# Mutating a nanobody against a phosphopantetheine attachment site

The target was a phosphopantetheine attachment site from Cyclobacteriaceae.

Target sequence: MVEEITNYIHEEIDVLVNQEEELLSSGLIDSITIMKLIAHLEERYKIKVPPQDMVIENFNSVLSITEYIAQQQKK

Starting nanobody, numbered sequentially rather than by an antibody scheme: EVQLVESGGGVVQPGGSLRLSCAASGFIFIIYDLYWYRQAAGIERELIASIDIDGITNYVDSVKGRFTISRDNSENTMYLQMNSLRAEDTGLYYCAAVISESFLGEEDEPPEYWGQGTLVTVSS

Computed backbone of the complex, before any changes:
């Protein structure tokens, strides 16, 4: 999961991030990229991301994203 | 914790200028459309300016050409530059943020956040 998400981000913005690197507060990801990422995660991992979950705590690193996906998959 | 905090209000003479700031934290700022409202005494809060996630701006007629809304996504901050201030601009100025429609499903209710307001007084 970490490798898949890291590779997706690398393909979208040409930056290789580690799993703890800040994505949103550092300015690495724009609104179009976050929209594409969320759509990809929903399709790949069969989850729903409601708009109230689109917060920094859930999406500010690959680690945070993987923890969020695991939580959503248990629903 | 989500916060919007306005600052930059004060007392200014007619014809003067002020720059308001709205600092955001806790939500993904870059996916939110942003708004300035104002409320004068005895009047309902009115929308005066907006800027969407693409940087497209809109203004009410009473402020067009005098006020400029902008956003700095790297600092998670929105601004309102107010020039040629008039007595009728006196009021409490609020910032608000609403998630962009692009992130909403058909039945989703949009998250919406408000600041506490900053007072602008234009005295003759």
């Amino acid at each position: 999961m970490v490798e898949e998400i890291t590779n997706y981000i690398h393909e979208e913005i040409d930056v290789l991030v580690n799993q703890e690197e800040e994505l949103l507060s550092s300015g690495l990801i724009d609104s179009i990229t976050i929209m594409k990422l969320i759509a990809h995660l929903e399709e790949r991992y069969k989850i729903k991301v409601p708009p109230q979950d689109m917060v920094i705590e859930n999406f500010n690193s690959v680690l945070s994203i993987t923890e969020y996906i695991a939580q959503q998959q248990k629903k | 914790e989500v916060q919007l905090v306005e600052s930059g209000g004060g007392v200014v003479q007619p014809g003067g200028s002020l720059r308001l700031s709205c600092a955001a934290s806790g939500f993904i700022f870059i996916i939110y459309d942003l708004y300035w409202y104002r409320q004068a005494a005895g009047i309902e809060r009115e929308l005066i300016a907006s800027i969407d996630i693409d940087g497209i701006t809109n203004y009410v007629d009473s402020v067009k050409g005098r006020f400029t809304i902008s956003r700095d996504n790297s600092e998670n901050t929105m601004y309102l530059q107010m020039n040629s201030l008039r007595a009728e601009d006196t009021g409490l100025y609020y910032c608000a943020a609403v998630i962009s429609e692009s992130f909403l499903g058909e039945e989703d209710e949009p998250p919406e956040y408000w600041g506490q307001g900053t007072l602008v007084t234009v005295s003759s």

Nothing here was measured in an experiment: every structure and every effect on binding is a computed prediction.

1. The first variant combined four mutations in the nanobody's CDR3 loop: E101P, S102R, F103M and P111L. Predicted binding was stronger than for the starting design, so this became the template, the design on which further mutations were made. Phe103 had rested against the target's Ile34, Met35, Ile38 and Met54, whereas the slimmer Met103 kept only the methionines. Arg102 merely grazed target Met35, where serine had made fuller contact, and Leu111 took over proline's place against target Pro51 and Gln52. Position 101 had no lasting contact in either form, and elsewhere the binder's Ile31 lost touch with target Ser31. These contacts did not explain the gain, and no single mutation could be credited.

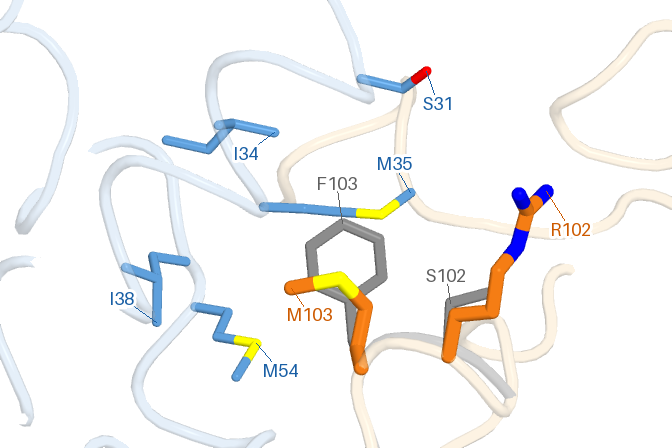
F103M and S102R, with old side chains in gray, new ones in orange, and the target's Ser31, Ile34, Met35, Ile38 and Met54 in blue. These views use one predicted model apiece and draw its polar contacts as dashes; the text follows the consensus of the predictions, so the two can differ.

2. E112A, in CDR3, left predicted binding about the same. Neither the glutamate nor the alanine engaged the target consistently, so the negative charge probably contributed little to the interface. The template kept Glu112.

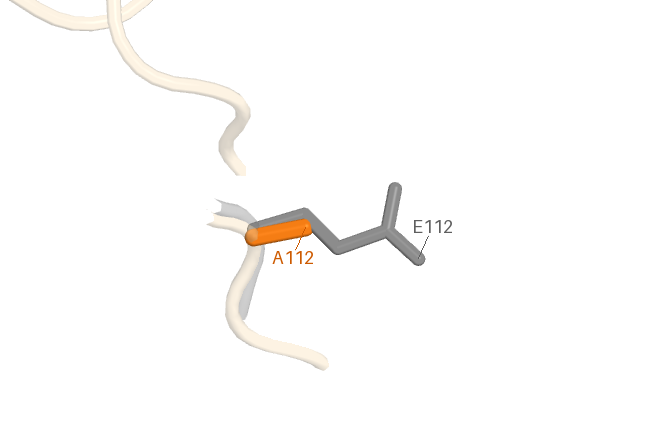
E112A, with no target residue near enough to be drawn.

3. With I30H in CDR1, predicted binding was much weaker, and the mutation was dropped. Ile30 had lain against the target's Asp30, Ser31 and Ile34. Histidine kept Asp30 and Ser31, reached Leu24 and hydrogen-bonded to the backbone of target Ile29, while its own backbone bonded to Ser31. However, it lost the contact with Ile34. A polar ring has to shed water to enter an interface, and the hydrogen bonds may not have repaid both that cost and the lost hydrophobic packing.

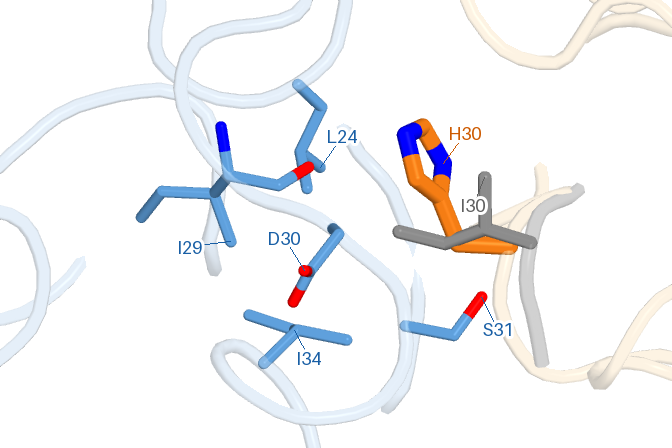
I30H beside the target's Leu24, Ile29, Asp30, Ser31 and Ile34.

4. I56G removed a side chain from the binder's CDR2 and made no appreciable difference to predicted binding. The position had no persistent contact with the target before or after, which suggested that this isoleucine was not part of the binding surface. The template stayed as it was.

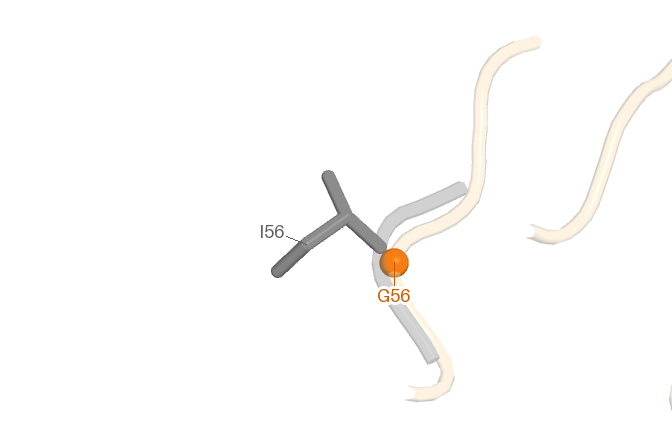
I56G in the binder, with no target residue within drawing range.

5. Predicted binding held level with E107D in CDR3. Aspartate kept the negative charge on a side chain shorter by one carbon, and neither residue had a regular partner on the target. The mutation was not carried forward.

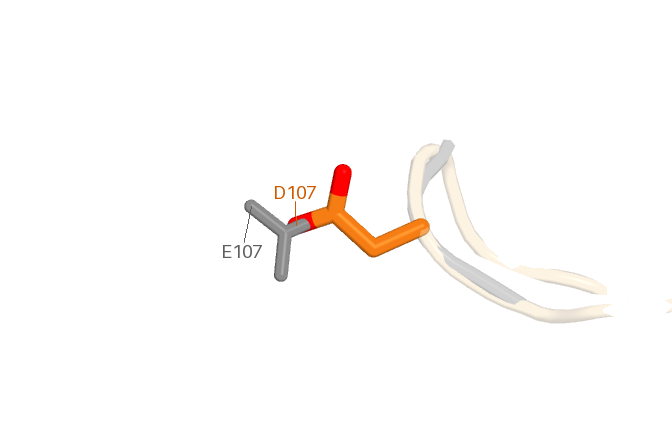
E107D, with no part of the target close enough to show.

6. I30F placed an aromatic ring in CDR1, and predicted binding came out weaker. Phenylalanine retained isoleucine's contacts with target Asp30, Ser31 and Ile34 and added Leu24 and Ile29, while the binder's Ile31 regained target Ser31. The losses appeared nearby: binder Gly26 gave up its backbone hydrogen bond with target Ile56, and binder Ile28 came away from target Phe59. The ring may have made room for itself by displacing the rest of the loop. Ile30 stayed, having fared better than either ring.

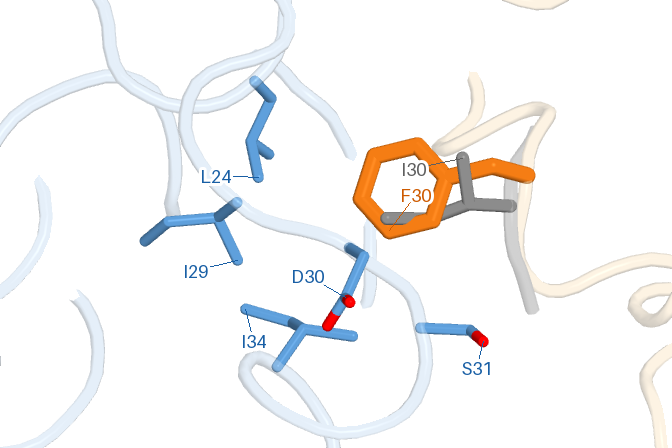
I30F with the target's Leu24, Ile29, Asp30, Ser31 and Ile34.

7. I99W, near the start of CDR3, made predicted binding far weaker. Ile99 had sat against Pro51, in a helical stretch of the target, giving the proline ring a compact nonpolar partner. With tryptophan, the prediction gave no reliable binding arrangement, so its contacts could not be read. The large indole may simply not have fitted, and the template kept isoleucine.

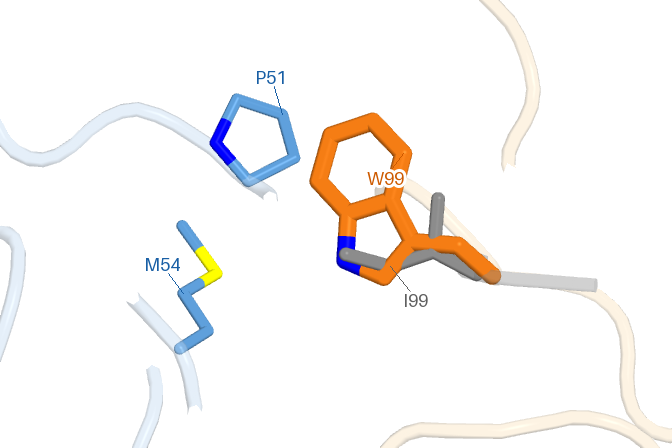
I99W near the target's Pro51 and Met54.

8. The next variant carried I31W in CDR1, and its predicted binding was much weaker. In the template, Ile31 leaned on target Met54, which the binder's Met103 also touched. The tryptophan variant could not be positioned with confidence. Crowding where CDR1 and CDR3 converged on the target was a plausible cause, though only an inference. Ile31 was retained.

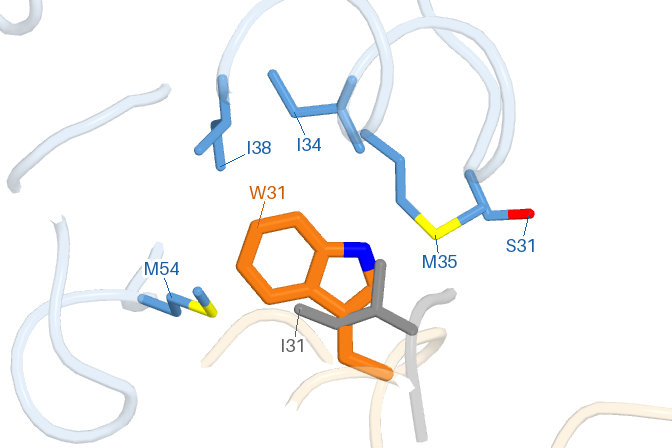
I31W among the target's Ser31, Ile34, Met35, Ile38 and Met54.

9. L104M in CDR3 gave weaker predicted binding and was set aside. Leucine had fitted against target Pro51, but methionine only brushed it. Both side chains are hydrophobic and similar in size, so shape probably mattered: branched leucine seemed to cover the proline ring better than a flexible, unbranched chain.

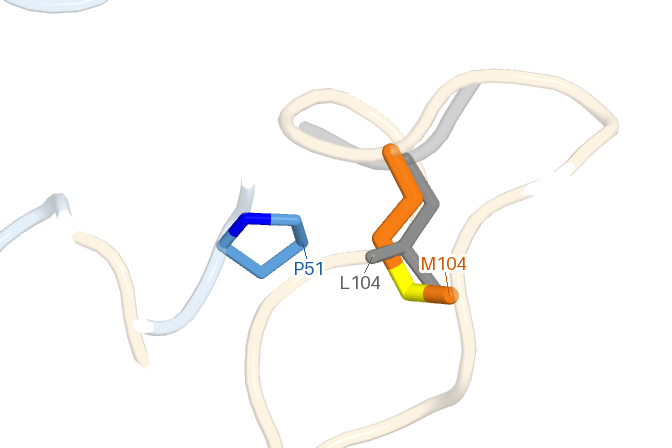
L104M next to the target's Pro51.

10. After E109L, also in CDR3, predicted binding was essentially unchanged. Glutamate had only skimmed target Pro51, and leucine did no more. Making this peripheral position hydrophobic apparently created no useful packing, and Glu109 remained in the template.

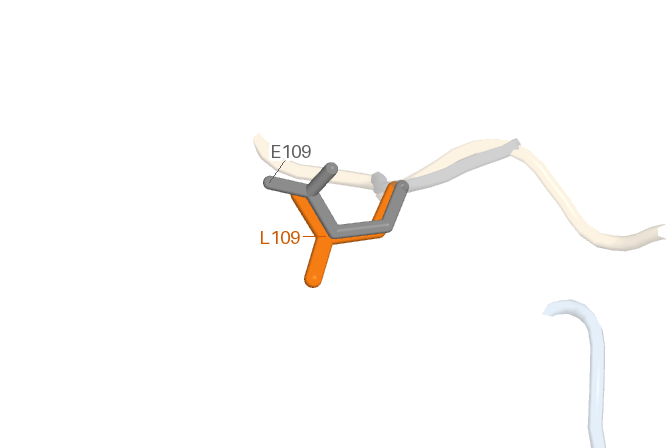
E109L, with no target residue close enough to appear.

11. L111D put an acidic residue into CDR3, and predicted binding became weaker. Leu111 had nestled against the target's Pro51 and Gln52, whereas aspartate hardly reached either. A short, charged side chain prefers water and offers little surface to a proline ring. This was consistent with the position favoring a nonpolar residue, since the original Pro111 had also made these contacts. Leucine was kept.

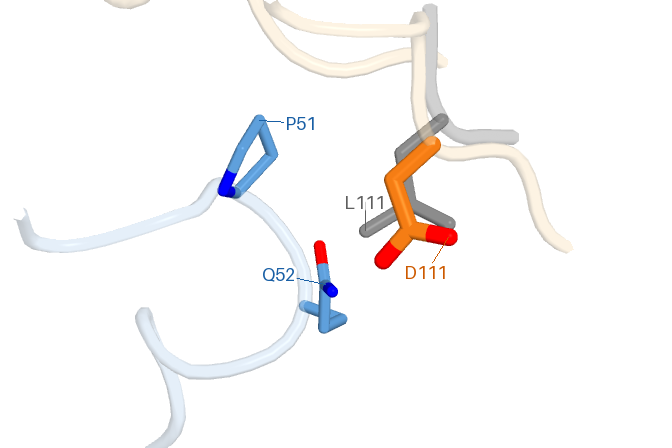
L111D alongside the target's Pro51 and Gln52.

12. The CDR3 mutation D108F led to weaker predicted binding. Asp108 had formed a salt bridge with target Lys48 while also touching Pro51. Phenylalanine lay against target Pro50 and Pro51 but could not pair with the lysine, which instead formed a salt bridge with the binder's Glu107. Neither the substitute pairing nor the added nonpolar contact appeared to make up for the aspartate, so Asp108 stayed.

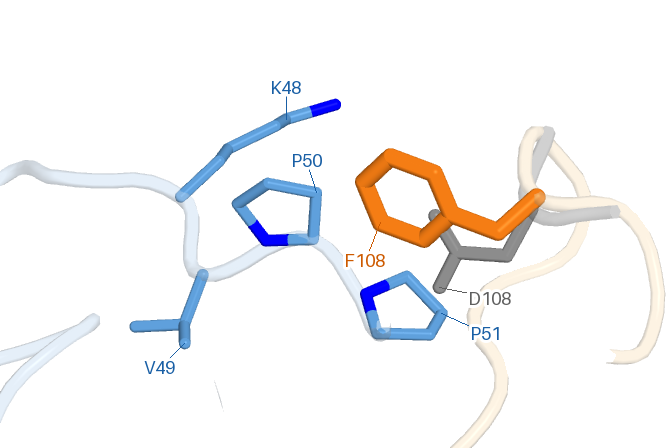
D108F with the target's Lys48, Val49, Pro50 and Pro51.

13. S100T added a methyl group in CDR3, and predicted binding was stronger. Ser100 had made no sustained contact, while threonine lightly touched target Met35. Farther along the loop, the binder's Met103 gained a contact with target Ile38. Because threonine branches close to the backbone, it may have steadied CDR3 in a shape that seated Met103 better against the target helix. This variant became the template.

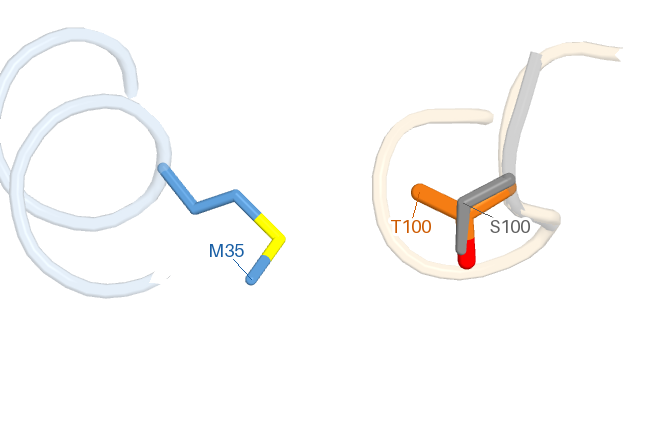
S100T near the target's Met35.

14. E107D was tried again, now alongside Thr100, and predicted binding was about the same as the template's. As before, neither acidic side chain held on to the target, so the change at position 100 had apparently given this part of CDR3 no new role. Glu107 was left in place.

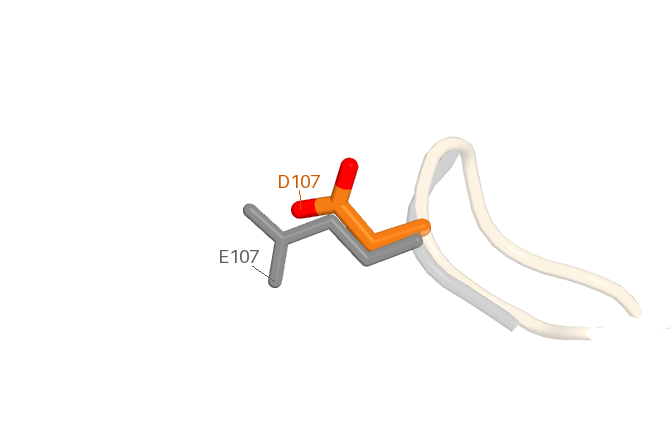
E107D, with no target residue in range of the close-up.

15. Y32F removed a hydroxyl group from CDR1, giving stronger predicted binding and a new template. Neither tyrosine nor phenylalanine was in regular contact with the target. The difference showed up at the binder's Ile28, whose backbone gained a hydrogen bond to the backbone of target Met54. The effect was therefore probably indirect, with the less polar ring letting CDR1 settle into better alignment with the target's loop.

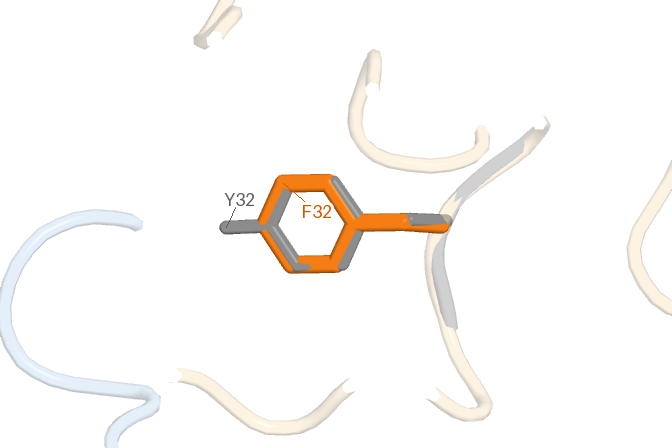
Y32F, with no target residue sufficiently near to be shown.

16. With F27W, also in CDR1, predicted binding was far weaker. Phenylalanine and tryptophan both made only glancing contact with the target's Met54, Val55 and Ile56, so the contacts did not account for the drop. One possibility was that Phe27 supported the loop between the binder's Gly26 and Ile28, both hydrogen-bonded to the target, and that a larger ring disturbed it. The mutation was discarded.

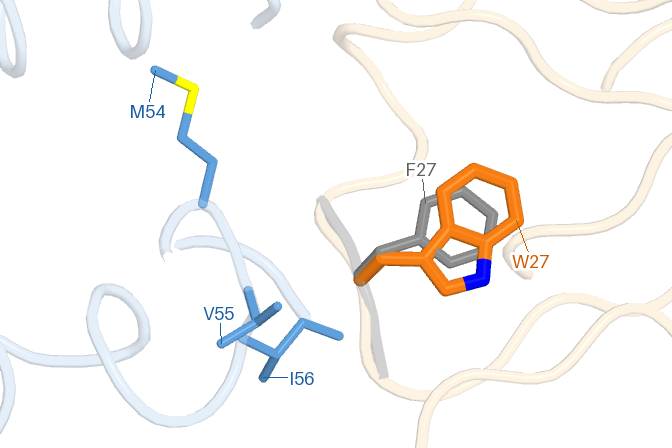
F27W beside the target's Met54, Val55 and Ile56.

17. M103Y in CDR3 produced much weaker predicted binding. Met103 had lain among the target's Met35, Ile38 and Met54. Tyrosine kept Met35 but traded the others for target Ser31 and Ile32, forming a hydrogen bond to the serine, which the binder's Ile31 now also touched. Meanwhile, binder Ile28 lost its backbone bond with target Met54, and Ile53 in CDR2 lost contact with target Met35. The rigid, polar-tipped ring seemed to suit this hydrophobic patch poorly and to unsettle neighboring loops. The template was unchanged.

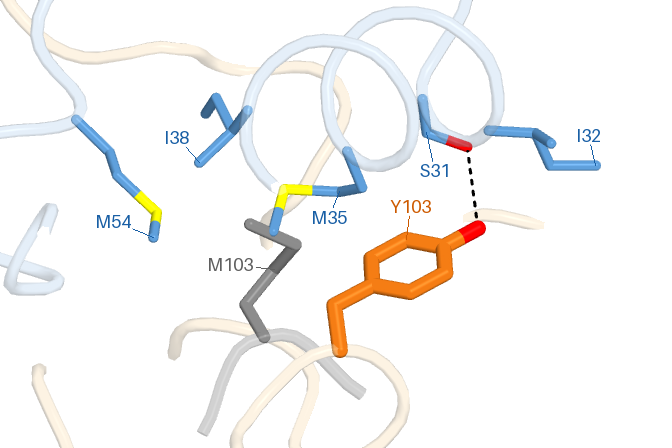
M103Y among the target's Ser31, Ile32, Met35, Ile38 and Met54.

18. M103W put tryptophan at the same position, and predicted binding was again far weaker than the template's. Of methionine's partners on the target, only Met35 remained, with Ile38 and Met54 lost. The binder's Ile53 also parted from Met35. The starting phenylalanine had reached this patch, so the trouble was probably the indole's size and shape more than the presence of a ring. Met103 was retained.

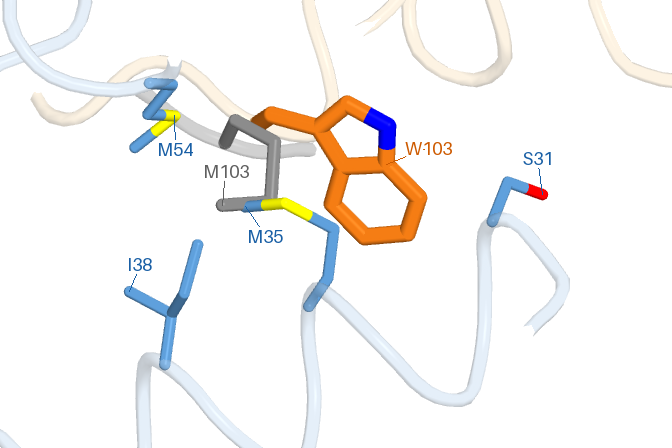
M103W with the target's Ser31, Met35, Ile38 and Met54.

The best design overall was variant 15, which carried Y32F, S100T, E101P, S102R, F103M and P111L. Its predicted binding was much stronger than the starting nanobody's, and its interface was modelled with confidence.

Final sequence: EVQLVESGGGVVQPGGSLRLSCAASGFIFIIFDLYWYRQAAGIERELIASIDIDGITNYVDSVKGRFTISRDNSENTMYLQMNSLRAEDTGLYYCAAVITPRMLGEEDEPLEYWGQGTLVTVSS

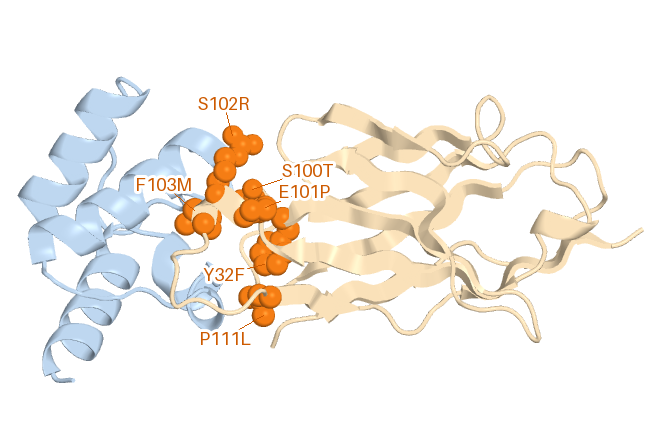
The whole final complex, with the target in pale blue, the binder in pale orange, and side chains that differ from the start as orange spheres.

For this target, the predictions favored a largely hydrophobic interface built from medium-sized side chains. In CDR1, Ile28 covered the target's Leu24, Met54, Val55 and Phe59, Ile30 met Asp30, Ser31 and Ile34, and Ile31 met Met35 and Met54. Hydrogen bonds from the backbones of binder Gly26, Ile28 and Ile30 tied the loop to target Ile56, Met54 and Ser31, respectively. Phenylalanine was preferred at binder positions 27 and 32, perhaps because it supported that loop shape.

In CDR3, the predictions favored a flexible methionine at 103 against target Met35, Ile38 and Met54, with threonine nearby at 100. The binder's Arg102 and Ile53 also bordered Met35. Target Pro51 was best served by the branched, nonpolar Ile99, Leu104 and Leu111, together with an aspartate at 108 to pair with target Lys48.

The changes to avoid, according to the predictions, were tryptophan at binder positions 27, 31, 99 and 103, tyrosine at 103, aromatic rings at 30 and 108, methionine at 104 and a negative charge at 111. The mutations tried at binder positions 56, 107, 109 and 112 made little difference. New contacts did not help when they came at the expense of existing ones, while the single mutations that strengthened predicted binding were small changes beside the residues carrying the interface.